Biochemist: The target is the addiction module toxin RelE from Bacteroidia: MRIISKKALQDFYSQYPDSKIPLENWYRIVKKEQWTCFTDIKKTFNTVDNVGNKRYIFNIKGNDYRIVTIIQFTI
The starting binder is this nanobody: QVQLVESGGGLVQAGGSLRLSCAASGFTQRVWRMEWYRQAPGKEREGVSWVLDDGHGTRYADSVKGRFTISRDNAKNTVYLQMNSLKPEDTAVYYCNVDAFLTQYFLKNYWGQGTQVTVSA

Modelled complex:
């Protein structure tokens, strides 16, 4: 399961320092997950939004930031 | 300076129509998702509809499906909500909300000030 690189996260919170801890926590959880469907994601992140075309939107630090991901579930 | 300016609210009789507009200005980033929320007195703010910049998706709350239509004009960075067959329970302050890319993967969320819609019996 591929979502986003660690470098992309680091580049972002170097510019937006208040996002560092929330993003690192988010990344740590995501890296360990083995999601097979949207329901699995929603169990982990209740506020995740499925916006179609394999795109999922996560809230970071409440509503201050959001992250756009492409998630392909393994068959 | 980023600004979201709602317009088109007002007083209308049940069964009538209104068209809300929200102009997004001052953005140097790509505005990706444009949304409408509403908040009735004494209630929590609820999502009404959203539309993406690439035309792949719209979404409507069940309570407004078939009555409301969301659209956007990317050249003007403006979102519209056509509200038909209005009911008294549609009375609320309607808020514009947009997601704009800060980077390739990250969005910042912005709120407008709201516009009052009042539907009389």
């Amino acid at each position: 399961m591929r979502i986003i690189s660690k470098k992309a996260l680091q580049d972002f919170y170097s510019q937006y320092p208040d996002s560092k801890i929330p993003l690192e926590n988010w990344y740590r959880i995501v890296k360990k997950e083995q999601w097979t469907c949207f329901t699995d994601i929603k169990k982990t992140f209740n506020t995740v939004d499925n916006v179609g075309n394999k795109r999922y939107i996560f809230n970071i630090k409440g509503n201050d930031y959001r992250i756009v991901t492409i998630i392909q579930f393994t068959i | 300076q980023v600004q979201l300016v709602e317009s088109g609210g007002g007083l209308v009789q049940a069964g009538g129509s209104l068209r809300l507009s929200c102009a997004a200005s001052g953005f140097t980033q790509r505005v990706w998702r444009m949304e409408w929320y509403r908040q009735a007195p004494g209630k929590e703010r609820e999502g009404v509809s959203w539309v993406l910049d690439d035309g792949h998706g719209t979404r409507y709350a069940d309570s407004v499906k078939g009555r409301f239509t969301i659209s956007r004009d990317n050249a003007k960075n403006t979102v519209y909500l056509q509200m038909n067959s209005l009911k008294p329970e549609d009375t609320a302050v309607y808020y514009c909300n947009v997601d704009a890319f800060l980077t390739q993967y990250f969005l910042k969320n912005y709120w407008g000030q709201g516009t009052q819609v009042t539907v009389s019996a």
Where do they meet?

Structural biologist: Numbering sequentially along each chain, the nanobody's CDR3 pairs with the target strand carrying Y65 to V68 and reaches the helical residues A8, F12 and L23. The target's G62–D64 loop lies just before that strand, while CDR1 and CDR2 meet its D49 and V51. All the structures and binding effects here are computed, not measured.

Biochemist: The first trial is K108Y+N109Q, in CDR3. The binder's K108 only grazes target D64, and N109 rests against target R66.

Structural biologist: The pair strongly outperforms the start in silico and is carried forward. Y108 packs against target D64 and Y65. Q109 hydrogen-bonds to R66 and the backbones of N63 and D64, so it may anchor CDR3 to that loop. This trial alone cannot divide the credit.

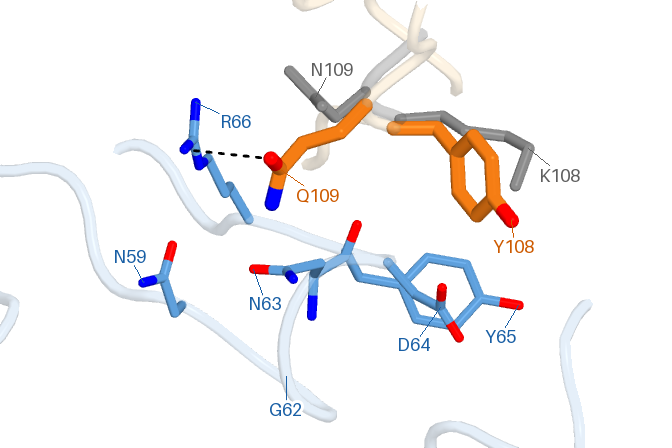
K108Y+N109Q near target N63, D64, Y65 and R66, with old side chains gray, new ones orange and target residues blue. Only one of the repeated predictions is pictured each time, with dashes for its possible hydrogen bonds; the text counts only contacts that most of the models share.

Biochemist: What about D99N? That CDR3 aspartate forms a salt bridge with target R66.

Structural biologist: It is predicted to be harmless, with no real gain, so D99 stays. Asparagine hydrogen-bonds to R66 instead, suggesting that a polar group of this size can do without the charge.

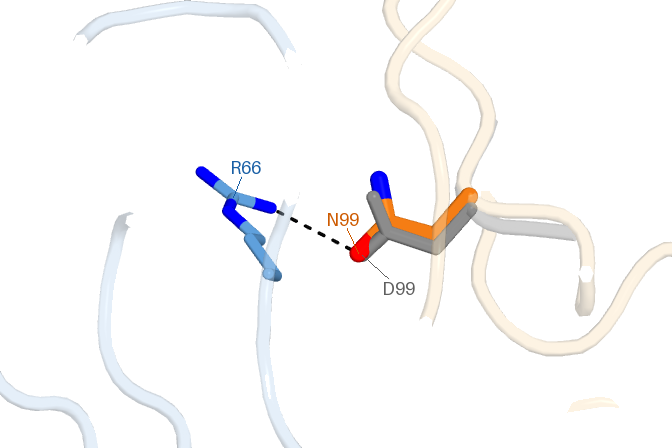
D99N beside target R66.

Biochemist: Q109D changes the glutamine that contacts target N63, D64 and R66.

Structural biologist: That is a much poorer predicted binder than the best design so far. Aspartate still touches R66 but loses the hydrogen bonds. It is shorter, and its charge may be unwelcome near the target's acidic D64.

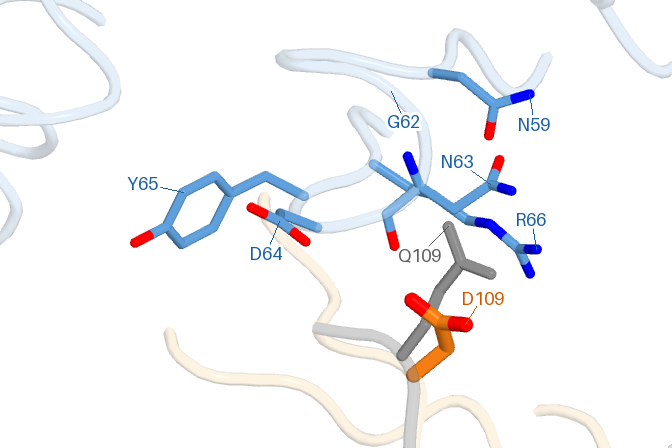
Q109D with target N63, D64 and R66.

Biochemist: In CDR2, W50 covers target V51 and hydrogen-bonds to target D49. How does W50S fare?

Structural biologist: It underperforms in silico. Serine makes no lasting contact with the target, probably because it is too small to replace the indole ring over V51.

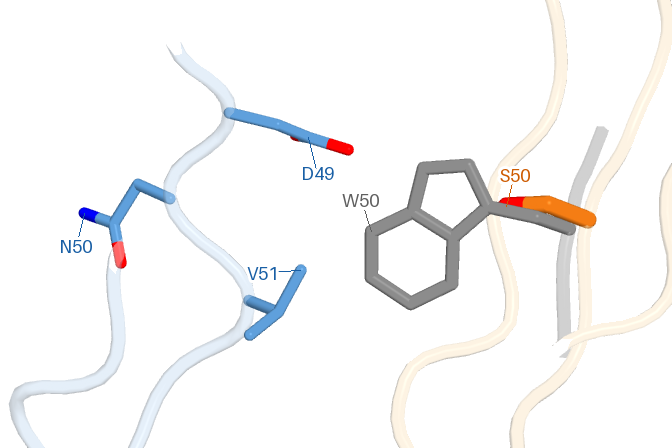
W50S near target D49, N50 and V51.

Biochemist: Back in CDR3, L102M replaces a leucine nestled against target F12, Y16 and Y65.

Structural biologist: The mutation is predicted to be harmful. Methionine keeps F12 and Y16 but loses Y65. Branched leucine seems to fit this aromatic cluster better than a flexible, unbranched chain.

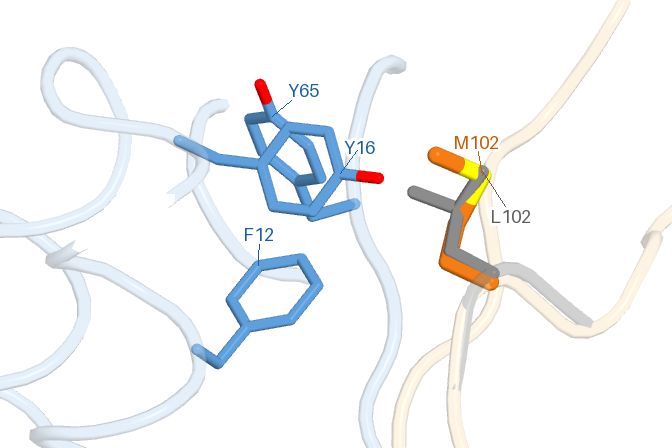
L102M among target F12, Y16 and Y65.

Biochemist: Next door, F101 leans on target V68. What does F101R do?

Structural biologist: It gives a better predicted binder, which becomes the best design so far. Arginine has no consistent target contact, so the contacts don't explain the gain, though the ring on V68 appears dispensable.

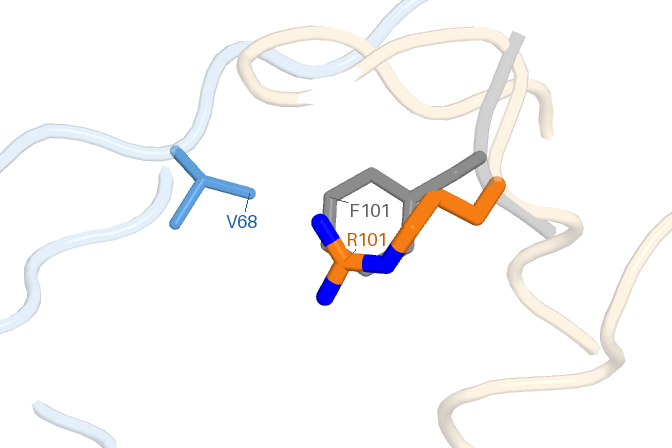
F101R near target V68.

Biochemist: Then comes Y105I+F106I. Y105 packs against target I4 and A8 and makes a backbone hydrogen bond to V68, while F106 touches target F12, L23 and I67.

Structural biologist: Together they underperform badly in silico. I105 keeps I4 and the backbone bond but loses A8, and I106 loses L23. The binder's Y108 also loses a hydrogen bond to target D64. The isoleucines may underfill this hydrophobic surface, but neither can be blamed individually.

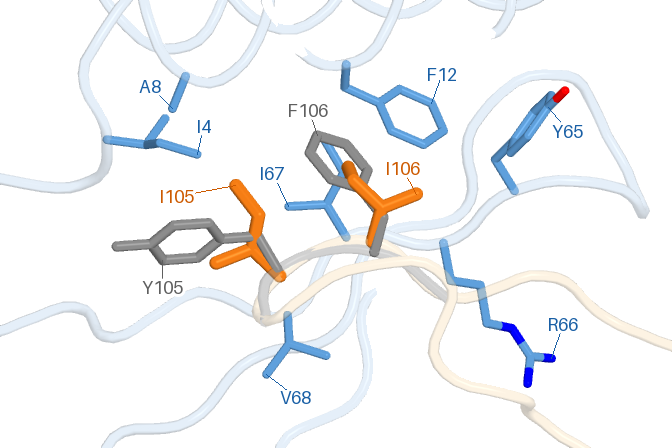
Y105I+F106I with target I4, A8, F12, I67 and V68.

Biochemist: And Q109E? The glutamine touches target N63, hydrogen-bonds to R66 and pairs with the D64 backbone.

Structural biologist: That is predicted to be very harmful. Glutamate keeps the packing and backbone bond and even forms a salt bridge with R66, so lost contacts don't account for it. With aspartate also faring poorly, I suspect negative charge is costly between target D64 and the binder's own acids around R66.

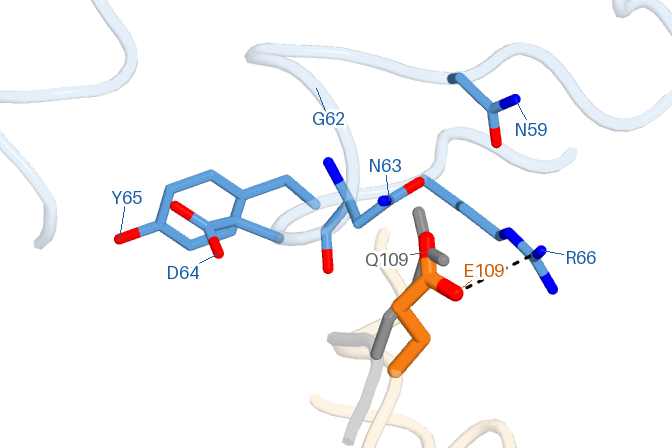
Q109E with target N63, D64 and R66.

Biochemist: N97Q lengthens a residue at the base of CDR3 that hydrogen-bonds to target R66.

Structural biologist: This one is predicted to be helpful, and it joins the best design so far. Q97 still bonds to R66, while the binder's Q109 gives up its own hydrogen bond there. The longer amide may meet the arginine at a better angle, though the contacts alone don't establish that.

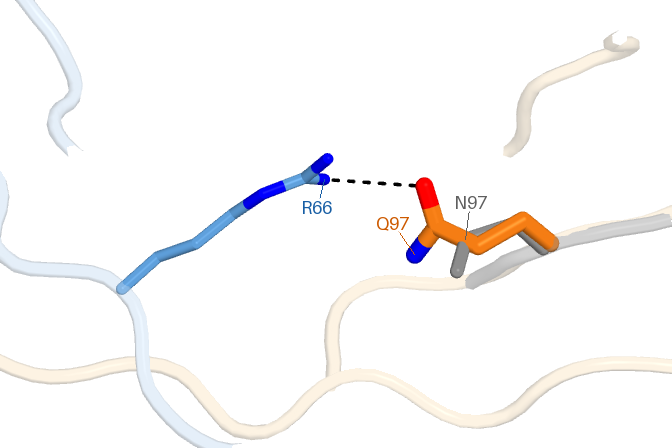
N97Q beside target R66.

Biochemist: What happens with F106L alone, given the ring's contacts with target F12, L23 and I67?

Structural biologist: The result is a poorer predicted binder. Leucine shifts to target Y16 and Y65, and the binder's L102 and T103 lose F12. Phenylalanine probably seats this stretch of CDR3 by filling the space between helix and strand.

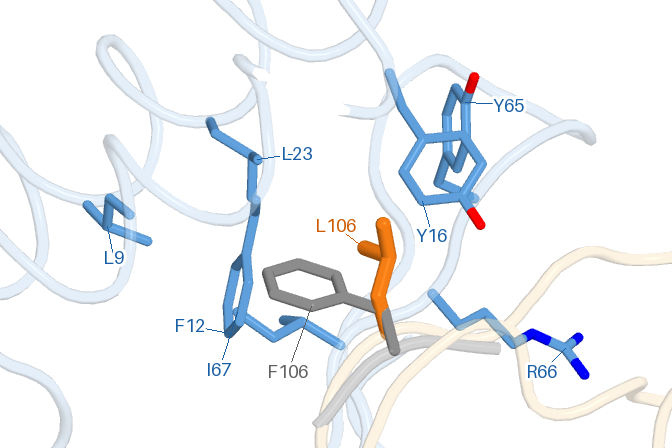
F106L with target F12, Y16, L23, Y65 and I67.

Biochemist: F106W+Y108P changes that same ring, plus the tyrosine that hydrogen-bonds to target D64 and packs against Y65.

Structural biologist: In silico, the combination underperforms by a wide margin. W106 keeps the ring's partners and adds target I4, but P108 has no stable contact, and the binder's L102 loses target F12 and Y65. Proline could distort the loop, or tryptophan could crowd it; the two aren't separated here.

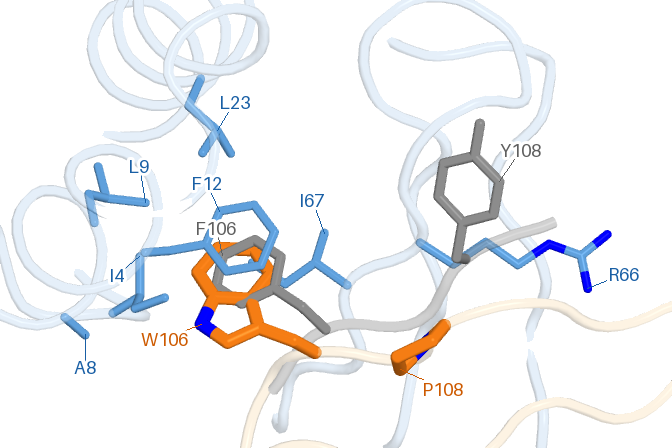
F106W+Y108P near target I4, F12, L23 and I67.

Biochemist: Now Q109F. At this stage the glutamine hydrogen-bonds to the backbones of target G62 and D64, and touches N63 and R66.

Structural biologist: Its predicted effect is severely harmful. Phenylalanine lies against N63 and D64 without either hydrogen bond, and the binder's L102 and T103 lose some packing. Taken with the two acids, this suggests that the position needs a neutral, polar side chain.

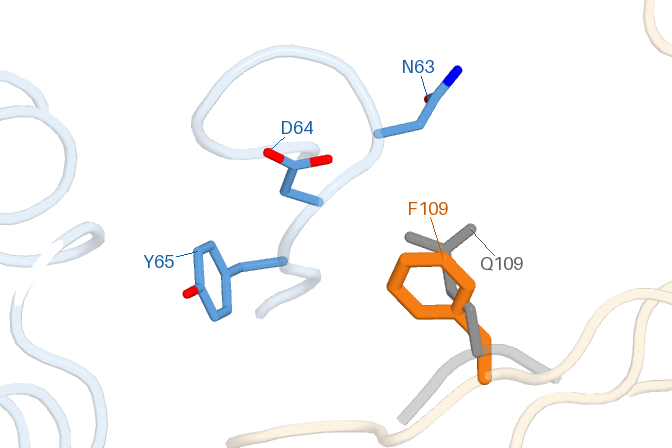
Q109F near target N63, D64 and Y65, with the old binder laid onto the new pose.

Biochemist: How about D99Q, at the aspartate salt-bridged to target R66?

Structural biologist: It makes a far poorer predicted binder. Q99 hydrogen-bonds to R66, but the binder's E35 loses its salt bridge to that arginine, and its Y37 and W50 lose hydrogen bonds to target R66 and D49, respectively. Since asparagine was tolerated, albeit before N97Q, extra length probably disturbs this crowded network.

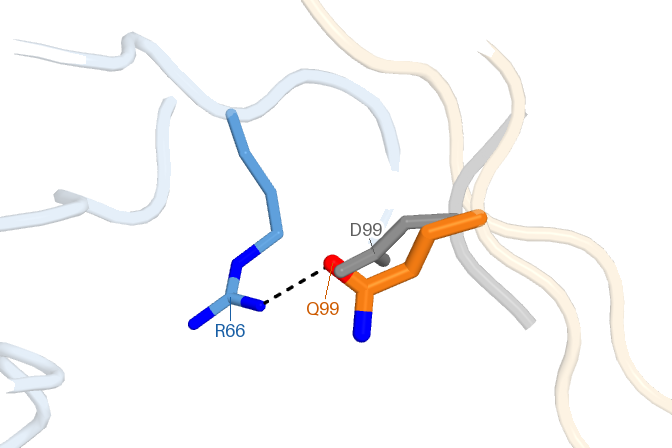
D99Q beside target R66.

Biochemist: Y108K restores the original lysine in place of the tyrosine contacting target D64 and Y65.

Structural biologist: The reversal is predicted to be harmless, but brings no clear gain, so Y108 stays. Lysine forms a salt bridge with D64 and still packs against Y65. That points to N109Q as the main contributor in the first trial, although other mutations have been added since.

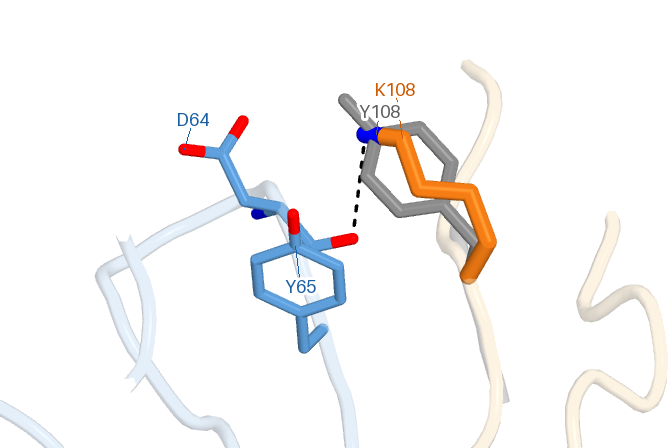
Y108K with target D64 and Y65.

Biochemist: And Y108D, at that same tyrosine beside target D64 and Y65?

Structural biologist: It greatly underperforms the best design so far in silico. Aspartate holds no steady contact, and the binder's L102 also loses target Y65. Tyrosine and lysine can both reach Y65 and donate a hydrogen bond to D64, whereas a short acid would likely be repelled.

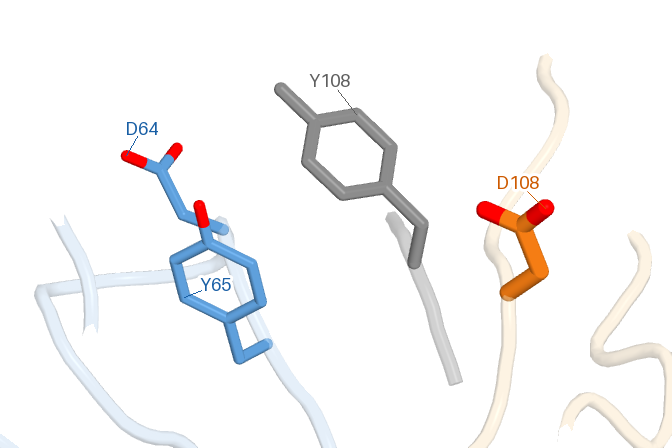
Y108D with target D64 and Y65.

Biochemist: L102A trims the leucine lying against target F12, Y16 and Y65.

Structural biologist: Alanine yields a poorer predicted binder. It merely brushes F12, and the binder's Y108 moves onto target Y16, losing its hydrogen bond to D64. Like methionine, alanine misses Y65, which suggests that spanning all three rings matters.

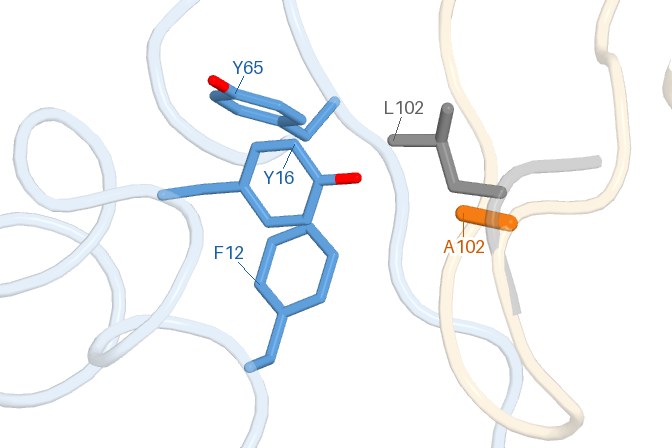
L102A among target F12, Y16 and Y65.

Biochemist: Which design is best overall?

Structural biologist: The one carrying N97Q+F101R+K108Y+N109Q, a far better predicted binder than the start, with a confidently modelled interface. Its sequence is: QVQLVESGGGLVQAGGSLRLSCAASGFTQRVWRMEWYRQAPGKEREGVSWVLDDGHGTRYADSVKGRFTISRDNAKNTVYLQMNSLKPEDTAVYYCQVDARLTQYFLYQYWGQGTQVTVSA

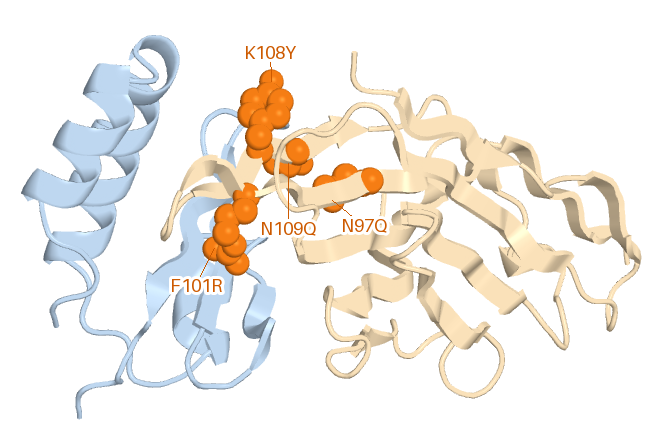
The final complex, with the target pale blue, the binder pale orange and side chains that differ from the start as orange spheres.

Biochemist: So what does this target want from a binder?

Structural biologist: The predictions favor a CDR3 that pairs with the target strand through the backbones of binder residues 105, 107 and 109 while filling the neighboring hydrophobic surface. That means leucine at 102 against target F12, Y16 and Y65, and phenylalanine at 106 against F12, L23 and I67. Y105 covers target I4 and A8, though it was never changed alone, and W50 supplies bulk over target V51.

Around target R66, they favor polar side chains of the proper length: glutamine at binder position 97, and aspartate or asparagine at 99. Near target D64, they favor neutral glutamine at 109 and a long hydrogen-bond donor, tyrosine or lysine, at 108. Arginine is preferred to phenylalanine at 101, for unclear reasons.

The changes they disfavor are acids at 108 or 109, phenylalanine at 109, glutamine at 99, methionine at 102, and smaller side chains at 50, 102 or 106.